# Shaping a nanobody against an antibiotic biosynthesis monooxygenase

The target, an antibiotic biosynthesis monooxygenase from Actinomycetes: MPVNVEHALLTVADGQSEKFEEAFKAAQEVIVKADGCLFVDLLRQTGSRTSYLLIVAWASHSAATEGFRSSEFFAQWNELLTPYYSTTPDHIYFDLLSHFPPDA

The starting binder, a 117-residue nanobody: QVQLQESGGGLVQPGGSLRLSCAASGFTISNYSMRWYRQAPGEEREFVAFIISDGSYTNYADSVKGRFTISRDNGKNTLYLQMNSLKPEDTAVYFCVAFRRFRLPSWGQGTQVTVSS

Computed backbone of the complex, before any changes:
Amino acid sequence: MPVNVEHALLTVADGQSEKFEEAFKAAQEVIVKADGCLFVDLLRQTGSRTSYLLIVAWASHSAATEGFRSSEFFAQWNELLTPYYSTTPDHIYFDLLSHFPPDA
Amino acid sequence: QVQLQESGGGLVQPGGSLRLSCAASGFTISNYSMRWYRQAPGEEREFVAFIISDGSYTNYADSVKGRFTISRDNGKNTLYLQMNSLKPEDTAVYFCVAFRRFRLPSWGQGTQVTVSS
Repeated sequence: MPVNVEHALLTVADGQSEKFEEAFKAAQEVIVKADGCLFVDLLRQTGSRTSYLLIVAWASHSAATEGFRSSEFFAQWNELLTPYYSTTPDHIYFDLLSHFPPDA
Repeated sequence: QVQLQESGGGLVQPGGSLRLSCAASGFTISNYSMRWYRQAPGEEREFVAFIISDGSYTNYADSVKGRFTISRDNGKNTLYLQMNSLKPEDTAVYFCVAFRRFRLPSWGQGTQVTVSS
């Protein structure tokens, strides 16, 4: 089964971005412990104060949607981050088809 | 053939120590992050410890922090877990796992650790 990649566009409340970014440093150490989590990236949209892209790679789609979502790590993740969101993020999942160039 | 093989498990009294090893064959672990997981009977698999490829970052489950130490020797292609101050709650099959950013993880076969008086 292919690696599954989660994208979520996060919009943070005006004036809360610095606190959100600090909270994310704690949250990334929580989610990386979830079974099947391969990596976590947080990107800020260039030129934006409040728009972010979350990228998480999973060993499988069910690791994200069933495993993580039912875990104590999901509760901790939400407790840390959801106070900062101005809207509910949409989560979109992709099957990895190609990664180039190959890892060394 | 890509394989990870754990060893070093066994029966130990509470308060004791064990050192687990995970030997890789068919690939080199130098470009992989490595993790230990454990699973007790009737329980879901639980994260224990994480170490990145060059060893500069480690992370531990709260239940083992301060008692367990993950380490790696890339020259020997081997991952280690030093387990001190063992408790009955640490009883489980322990698995090593190799991770790479866009690759499915490779799992070991597991080694039994039993902490009992």

The target's site includes strand residues Leu38, Phe39 and Asp41, helical residues Glu29, Val32 and Lys33, and loops that take in both ends of the chain. Numbering is sequential along each chain rather than by an antibody scheme. All structures and outcomes here are computed, with no experiment to confirm them.

Each candidate is built on the current lead and compared with it. Its changes carry forward only if it takes the lead.

## Y32R and L104Q

Tyr32 lies in CDR1 and Leu104 in CDR3 of the starting binder, which has no reliable placement on the target. Weaker or stronger: the binder with Y32R and L104Q?

Prediction: Stronger, and this becomes the current lead. Arg32 hydrogen-bonds to the backbone of target Ala104. Gln104 bonds to the backbone of target Met1 and Ala59 and rests against the latter. Polar ends reaching exposed backbone may settle the binder, though neither change can be credited alone.

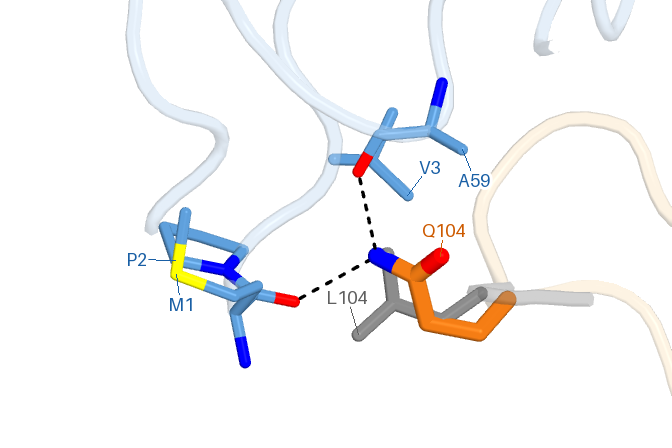
L104Q, with the old side chain gray, the new one orange, and target Met1, Pro2, Val3 and Ala59 blue. Only one of the repeated predictions is pictured each time, with dashes for its possible hydrogen bonds; some don't hold up in repeat predictions, and the text doesn't count them.

## R32K and F99L

Arg32 bonds to target Ala104, while Phe99 in CDR3 leans on target Leu38. Do R32K and F99L leave binding increased, decreased or unchanged?

Prediction: Decreased. The binder no longer docks convincingly. Charge and hydrophobicity are conserved, so side-chain shape may matter at either position.

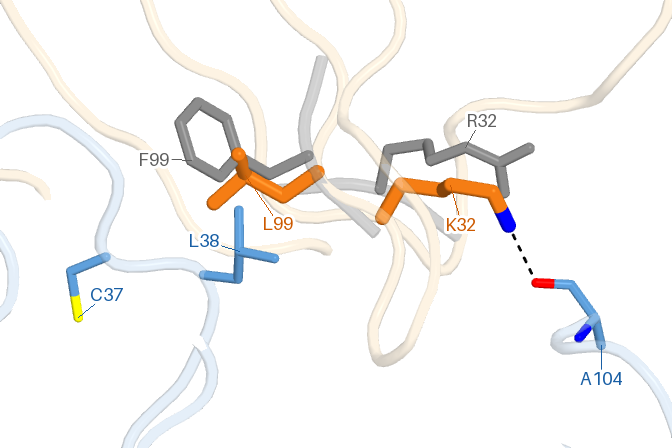
F99L and R32K with target Cys37, Leu38 and Ala104.

## R35Y and Y57K

Arg35 in CDR1 hydrogen-bonds to the backbone of target Val32 and Cys37, and Tyr57 in CDR2 lies against target Glu29. Is the effect of R35Y and Y57K on affinity positive, negative or null?

Prediction: Negative. No dependable complex emerges. Tyrosine probably cannot reproduce arginine's backbone bonds, and lysine lacks a ring for packing.

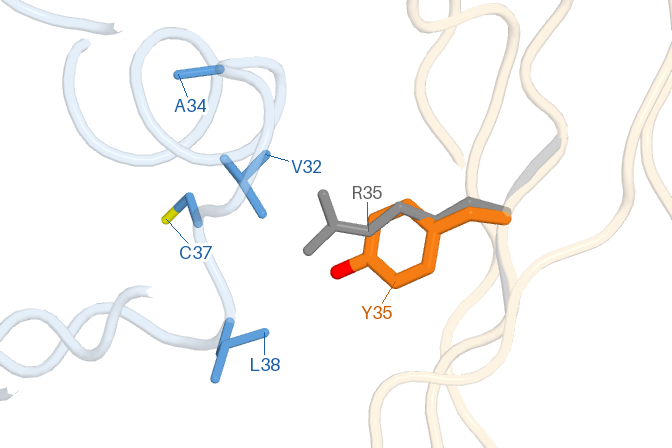
R35Y overlaid on the earlier pose, with target Val32 and Cys37.

## R101V and P105D

In CDR3, Arg101 presses on target Phe39 and forms a salt bridge with target Asp41, while Pro105 meets target Leu38. Will R101V and P105D let the binder engage more strongly?

Prediction: No, far less strongly. Its placement becomes uncertain. Valine cannot form the bridge, and aspartate likely suits a hydrophobic neighbour poorly.

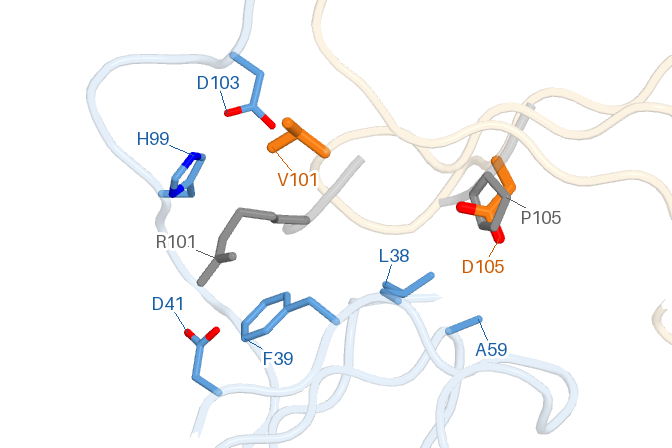
R101V and P105D overlaid on the earlier pose, with target Leu38, Phe39 and Asp41.

## R101L and F102K

Arg101 pairs with target Asp41, and its CDR3 neighbour Phe102 nestles against target Phe39, Leu96 and His99. Is the binder weaker or stronger with R101L and F102K?

Prediction: Far weaker, with no clear binding position. The likely costs are a lost charge pair and a new charge on a largely nonpolar patch.

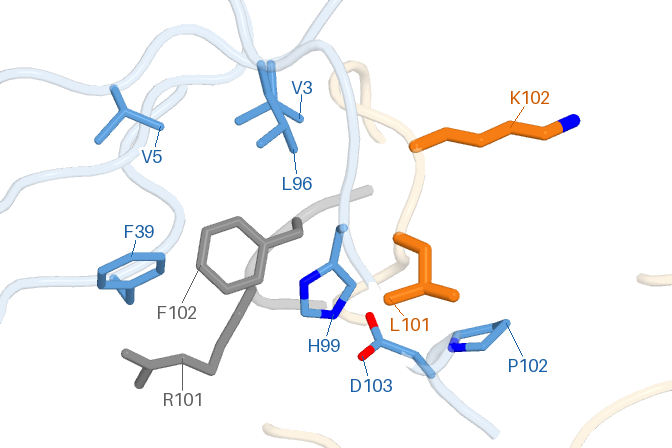
F102K and R101L overlaid on the earlier pose, with target Phe39, Leu96 and His99.

## R101E and F102Y

Both original residues touch target Phe39, with Arg101 also reaching target Asp41. With R101E and F102Y, is binding increased, decreased or unchanged?

Prediction: Decreased. The interface is left undefined. Glutamate plausibly repels target Asp41, which would obscure whatever the tyrosine contributes.

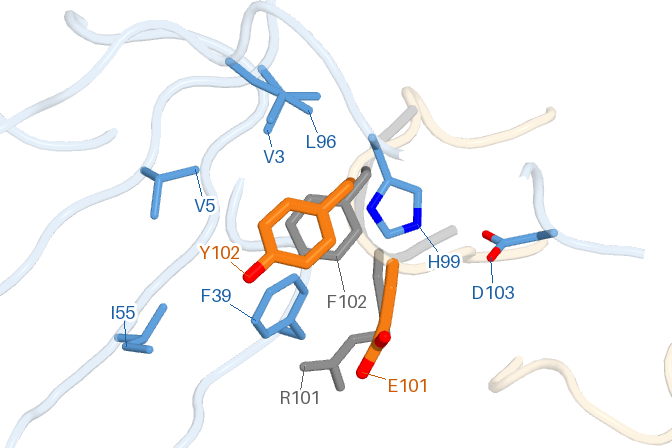
F102Y and R101E with target Phe39, Leu96 and His99.

## R100N and R101T

Arg100 in CDR3 only grazes target Leu38 and Asp103, whereas Arg101 holds its salt bridge. Do R100N and R101T have a positive, negative or null effect on affinity?

Prediction: Strongly negative. Docking becomes unreliable. Losing the bridge seems the likelier cause, although the loop gives up both positive charges together.

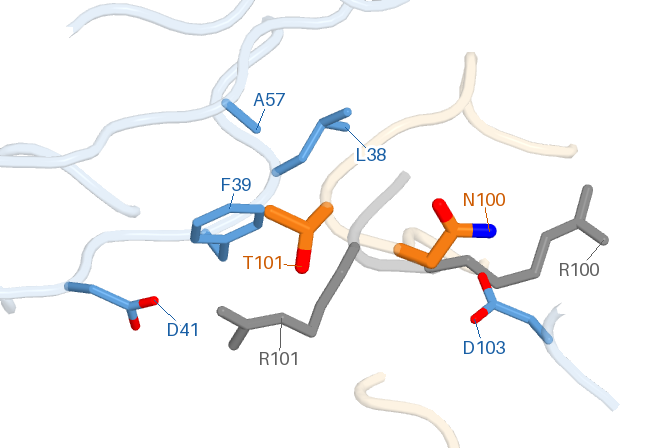
R101T and R100N overlaid on the earlier pose, with target Leu38, Phe39, Asp41 and Asp103.

## R35E and F99Y

Arg35 bonds to the target's backbone, and Phe99 sits against target Leu38. Will the binder hold more strongly with R35E and F99Y?

Prediction: No, less strongly, and it finds no settled position. Glutamate cannot donate hydrogen bonds to backbone carbonyls, which may explain the decline whatever the tyrosine does.

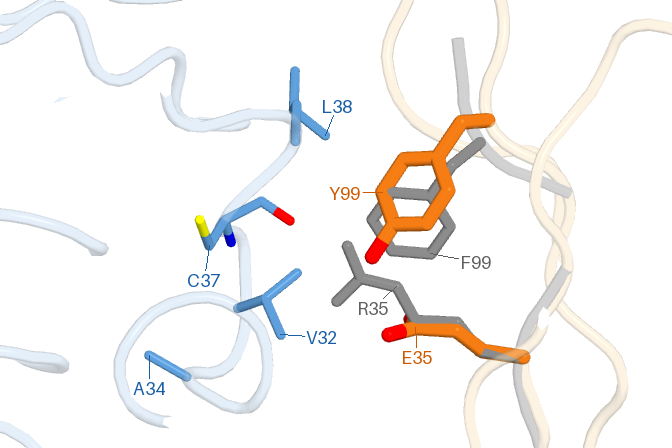
R35E and F99Y overlaid on the earlier pose, with target Val32, Cys37 and Leu38.

## F99V and F102Y

Phe99 contacts target Leu38, and Phe102 contacts target Phe39, Leu96 and His99. Weaker or stronger: the candidate carrying F99V and F102Y?

Prediction: Stronger, so both changes carry forward. Val99 and Tyr102 keep the same partners, while a backbone hydrogen bond from binder Tyr60 to target Lys33 disappears. The fit may be better, but the contacts do not explain the gain.

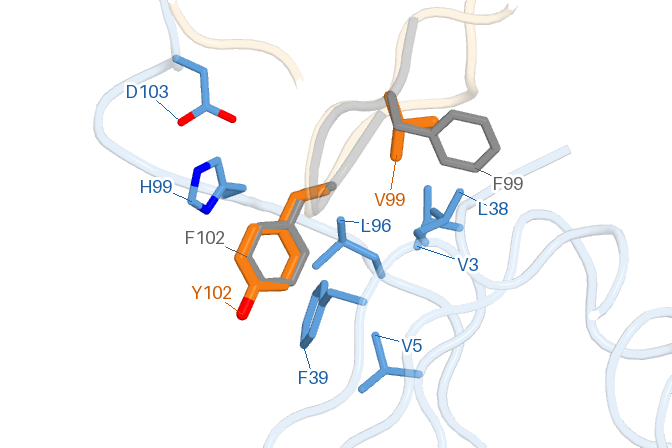
F102Y and F99V with target Leu38, Phe39, Leu96 and His99.

## N59D and R103G

Asn59 in CDR2 brushes target Glu29 and Lys33. Arg103 in CDR3 skims target Val3, Leu38, His99 and Pro102. Would you class binding after N59D and R103G as increased, decreased or unchanged?

Prediction: Decreased. Asp59 gains packing and a salt bridge with target Lys33 but sits near the like charge of target Glu29. Gly103 keeps only faint contact with target Val3 and Leu38. Repulsion or a looser loop may outweigh the bridge here.

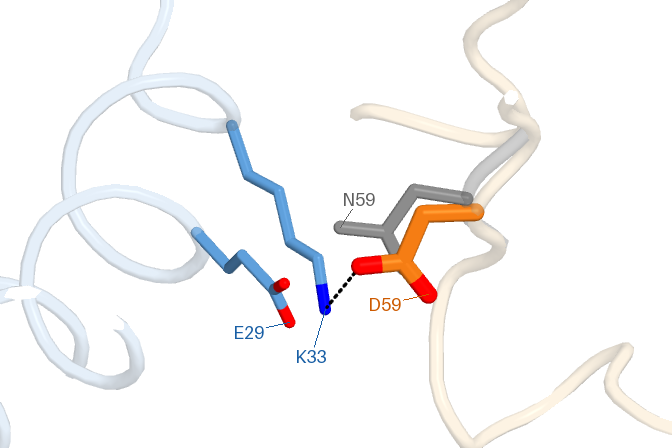
N59D with target Glu29 and Lys33.

## R103L and P105L

Arg103 touches the target lightly, while Pro105 now fits against target Leu38 and Ala59. Is the effect of R103L and P105L positive, negative or null?

Prediction: Strongly negative, leaving no trustworthy arrangement. Leucine is hydrophobic too, so proline's shape or its restraint on the loop may be what is missed.

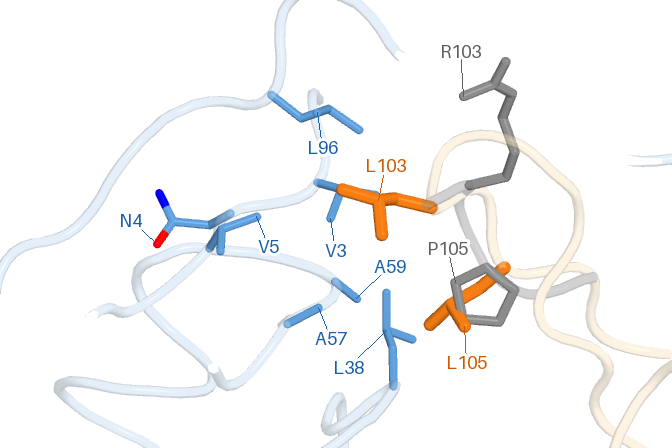
R103L and P105L overlaid on the earlier pose, with target Val3, Leu38 and Ala59.

## R35T and R101S

Arg35 reaches the backbone of target Val32 and Cys37, and Arg101 reaches target Phe39 and Asp41. Will R35T and R101S let the binder engage more strongly?

Prediction: No, far less strongly. The binder cannot be placed with confidence. Short hydroxyl side chains presumably lack the reach and charge these contacts require.

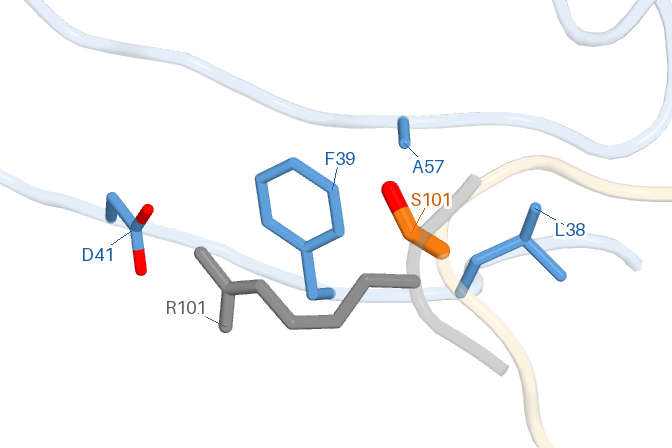
R101S overlaid on the earlier pose, with target Phe39 and Asp41.

## Y57T and R103W

In the current lead, Tyr57 both rests on target Glu29 and hydrogen-bonds to it, while Arg103 makes only glancing contacts. Do Y57T and R103W make binding weaker or stronger?

Prediction: Far weaker, with no well-defined complex. Threonine may fall short of target Glu29, and tryptophan may crowd the binder's loop.

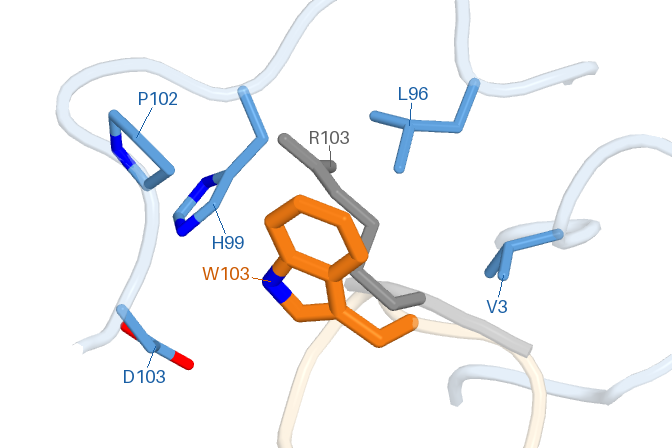
R103W with target Val3, Leu96, His99 and Pro102.

## N31Y and P105R

Asn31 in CDR1 just reaches target Ala104, and Pro105 lies on target Leu38 and Ala59. Is binding increased, decreased or unchanged by N31Y and P105R?

Prediction: Greatly decreased. The binding position is again in doubt. A long, charged arginine probably fits proline's nonpolar seat badly, though the bulkier Tyr31 could contribute.

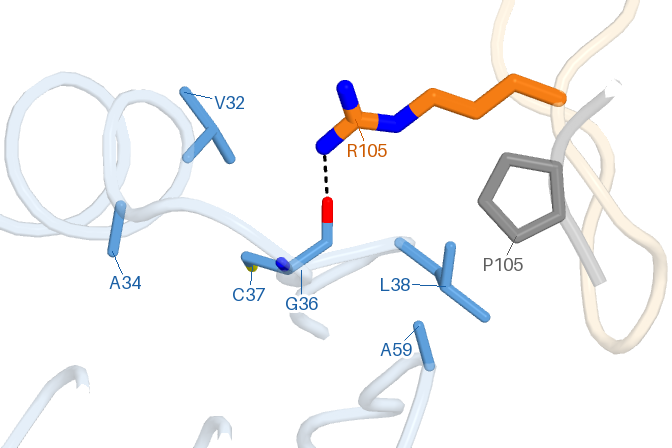
P105R with target Cys37, Leu38 and Ala59.

## F50I and N59D

Phe50 in CDR2 presses on target Val32, and Asn59 scarcely meets target Glu29 and Lys33. Positive, negative or null: the effect of F50I and N59D on affinity?

Prediction: Positive, giving a new lead. Ile50 still contacts target Val32, and Asp59 again bridges to target Lys33 close to target Glu29, which loses its hydrogen bond from binder Tyr57. Since N59D lost ground alongside R103G, the accompanying change evidently matters, and the bridge alone cannot account for both results.

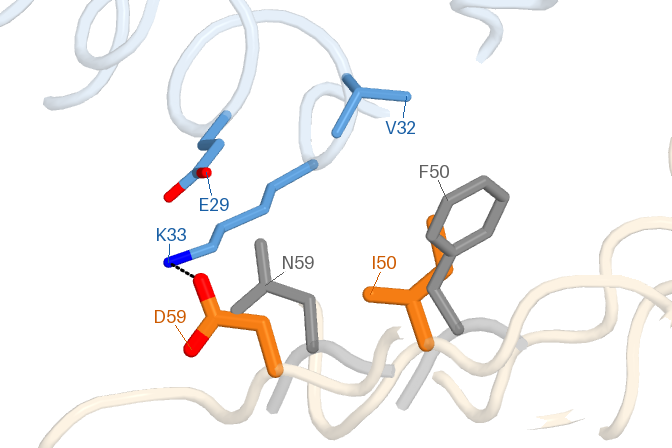
N59D and F50I with target Glu29, Val32 and Lys33.

## Y57R and R101W

Tyr57 still lies against target Glu29, and Arg101 against target Phe39 and Asp41. Will the binder attach more strongly with Y57R and R101W?

Prediction: No, far less strongly. No convincing interface forms. Arg57 could in principle pair with target Glu29, but tryptophan cannot replace the salt bridge to target Asp41, a likely source of the loss.

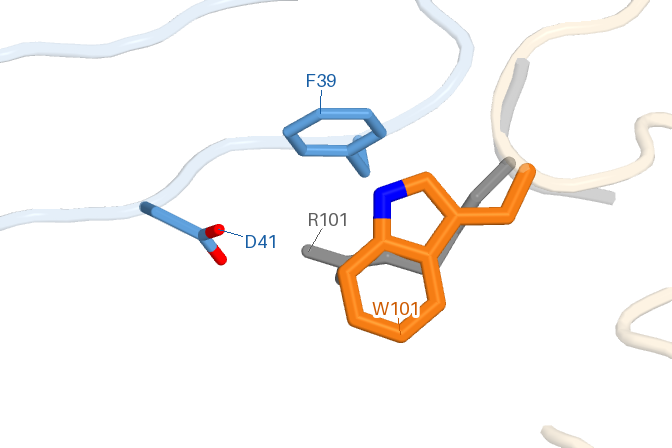
R101W overlaid on the earlier pose, with target Phe39 and Asp41.

## R35K and R103M

Arg35 bonds to target Val32 and Cys37, while Arg103 grazes target Val3, Leu38, His99, Pro102 and Asp103. Weaker or stronger: the binder with R35K and R103M?

Prediction: Far weaker. Yet Lys35 keeps the backbone bonds, and binder Tyr37 gains one to the backbone of target Asp35. Met103 brushes only target Val3 and Leu38. These contacts do not explain so large a drop.

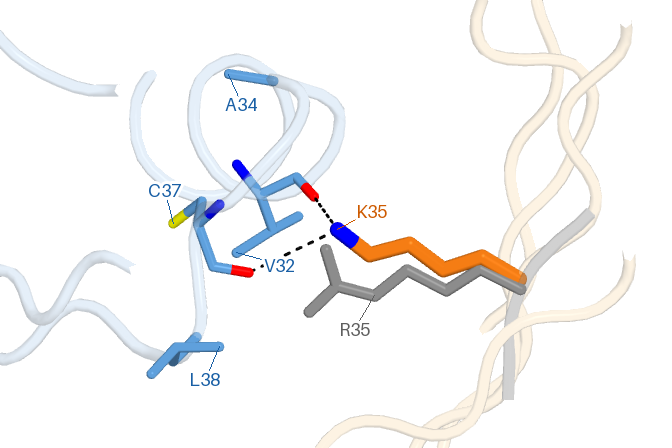
R35K with target Val32, Ala34, Cys37 and Leu38.

## V99Y and R103S

Val99 sits on target Leu38, and Arg103 retains its light contacts. Do V99Y and R103S leave binding increased, decreased or unchanged?

Prediction: Greatly decreased. Tyr99 spreads over target Cys37 and Leu38, Ser103 skims target Val3, Leu38 and Asp103, and binder Tyr102 gains a backbone hydrogen bond to that aspartate. The cause is unclear, and added contacts need not mean a better design.

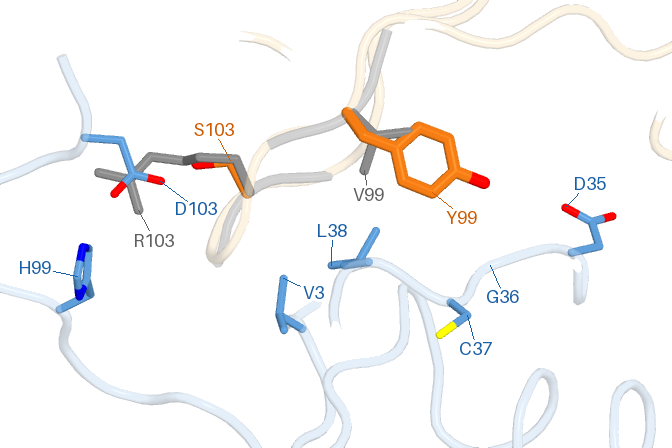
V99Y and R103S with target Val3, Cys37, Leu38 and Asp103.

## S33D and R103G

Ser33 in CDR1 has no lasting contact with the target, and Arg103 has only marginal ones. Is the effect of S33D and R103G on affinity positive, negative or null?

Prediction: Positive, and both changes are kept. Asp33 also lacks a steady partner, Gly103 faintly touches target Val3 and Leu38, and binder Gln104 stops packing against target Ala59. The contacts offer no explanation. Glycine appeared in an earlier losing pair, so any benefit through loop shape or overall charge may depend on context.

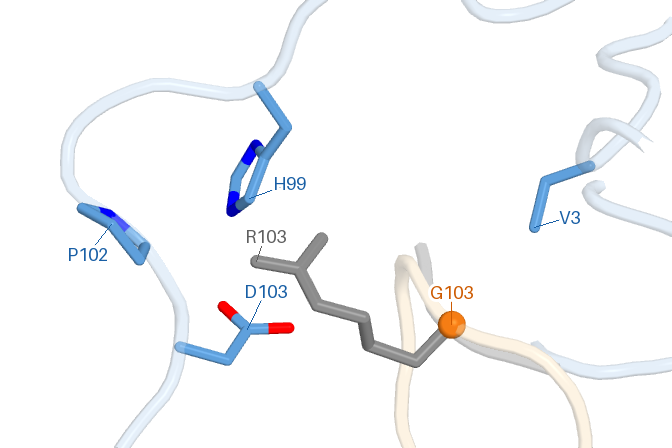
R103G with target Val3, His99, Pro102 and Asp103.

## The resulting binder

This last candidate is the best overall, carrying Y32R, S33D, F50I, N59D, F99V, F102Y, R103G and L104Q. It has a confidently modelled interface and is predicted to bind far better than the start.

Its sequence: QVQLQESGGGLVQPGGSLRLSCAASGFTISNRDMRWYRQAPGEEREFVAIIISDGSYTDYADSVKGRFTISRDNGKNTLYLQMNSLKPEDTAVYFCVAVRRYGQPSWGQGTQVTVSS

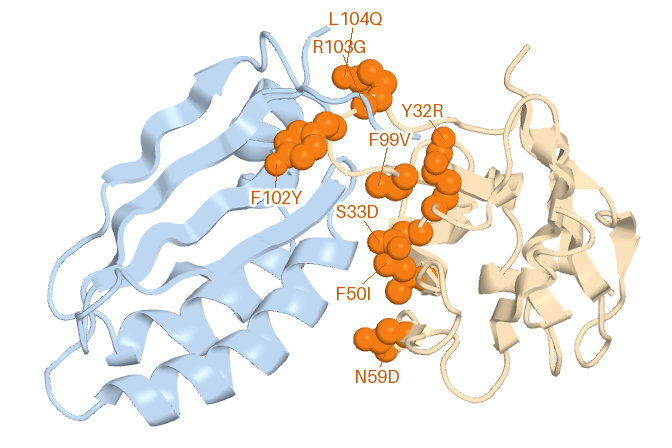
The final complex, with the target pale blue, the binder pale orange and side chains that differ from the start as orange spheres.

## What this target wants

Because every change comes paired, lessons about single positions are inferences. The predictions most consistently favor two binder arginines: Arg101, against target Phe39 and Asp41, and Arg35, bonded to the backbone of target Val32 and Cys37. Every candidate replacing either falls behind, even with lysine at 35.

Around them, the predictions favor compact, nonpolar Val99 and Pro105 on target Leu38, an aromatic ring at 102 against target Phe39, Leu96 and His99, and polar Gln104 for the backbone of target Met1 and Ala59. Along the target's helix, they favor hydrophobic Ile50 on its Val32, aromatic Tyr57 on its Glu29 and, in suitable company, acidic Asp59 opposite its Lys33. The unchanged framework also takes part: Tyr37 and Phe47 meet target Lys33, and Arg45 forms a salt bridge with target Asp35.

The predictions argue against charged replacements at binder positions 57, 102 and 105, and against tyrosine at 99. Position 103 calls for care despite its faint contacts: leucine, tryptophan, methionine and serine all accompany large losses, and glycine is favored only in the final combination.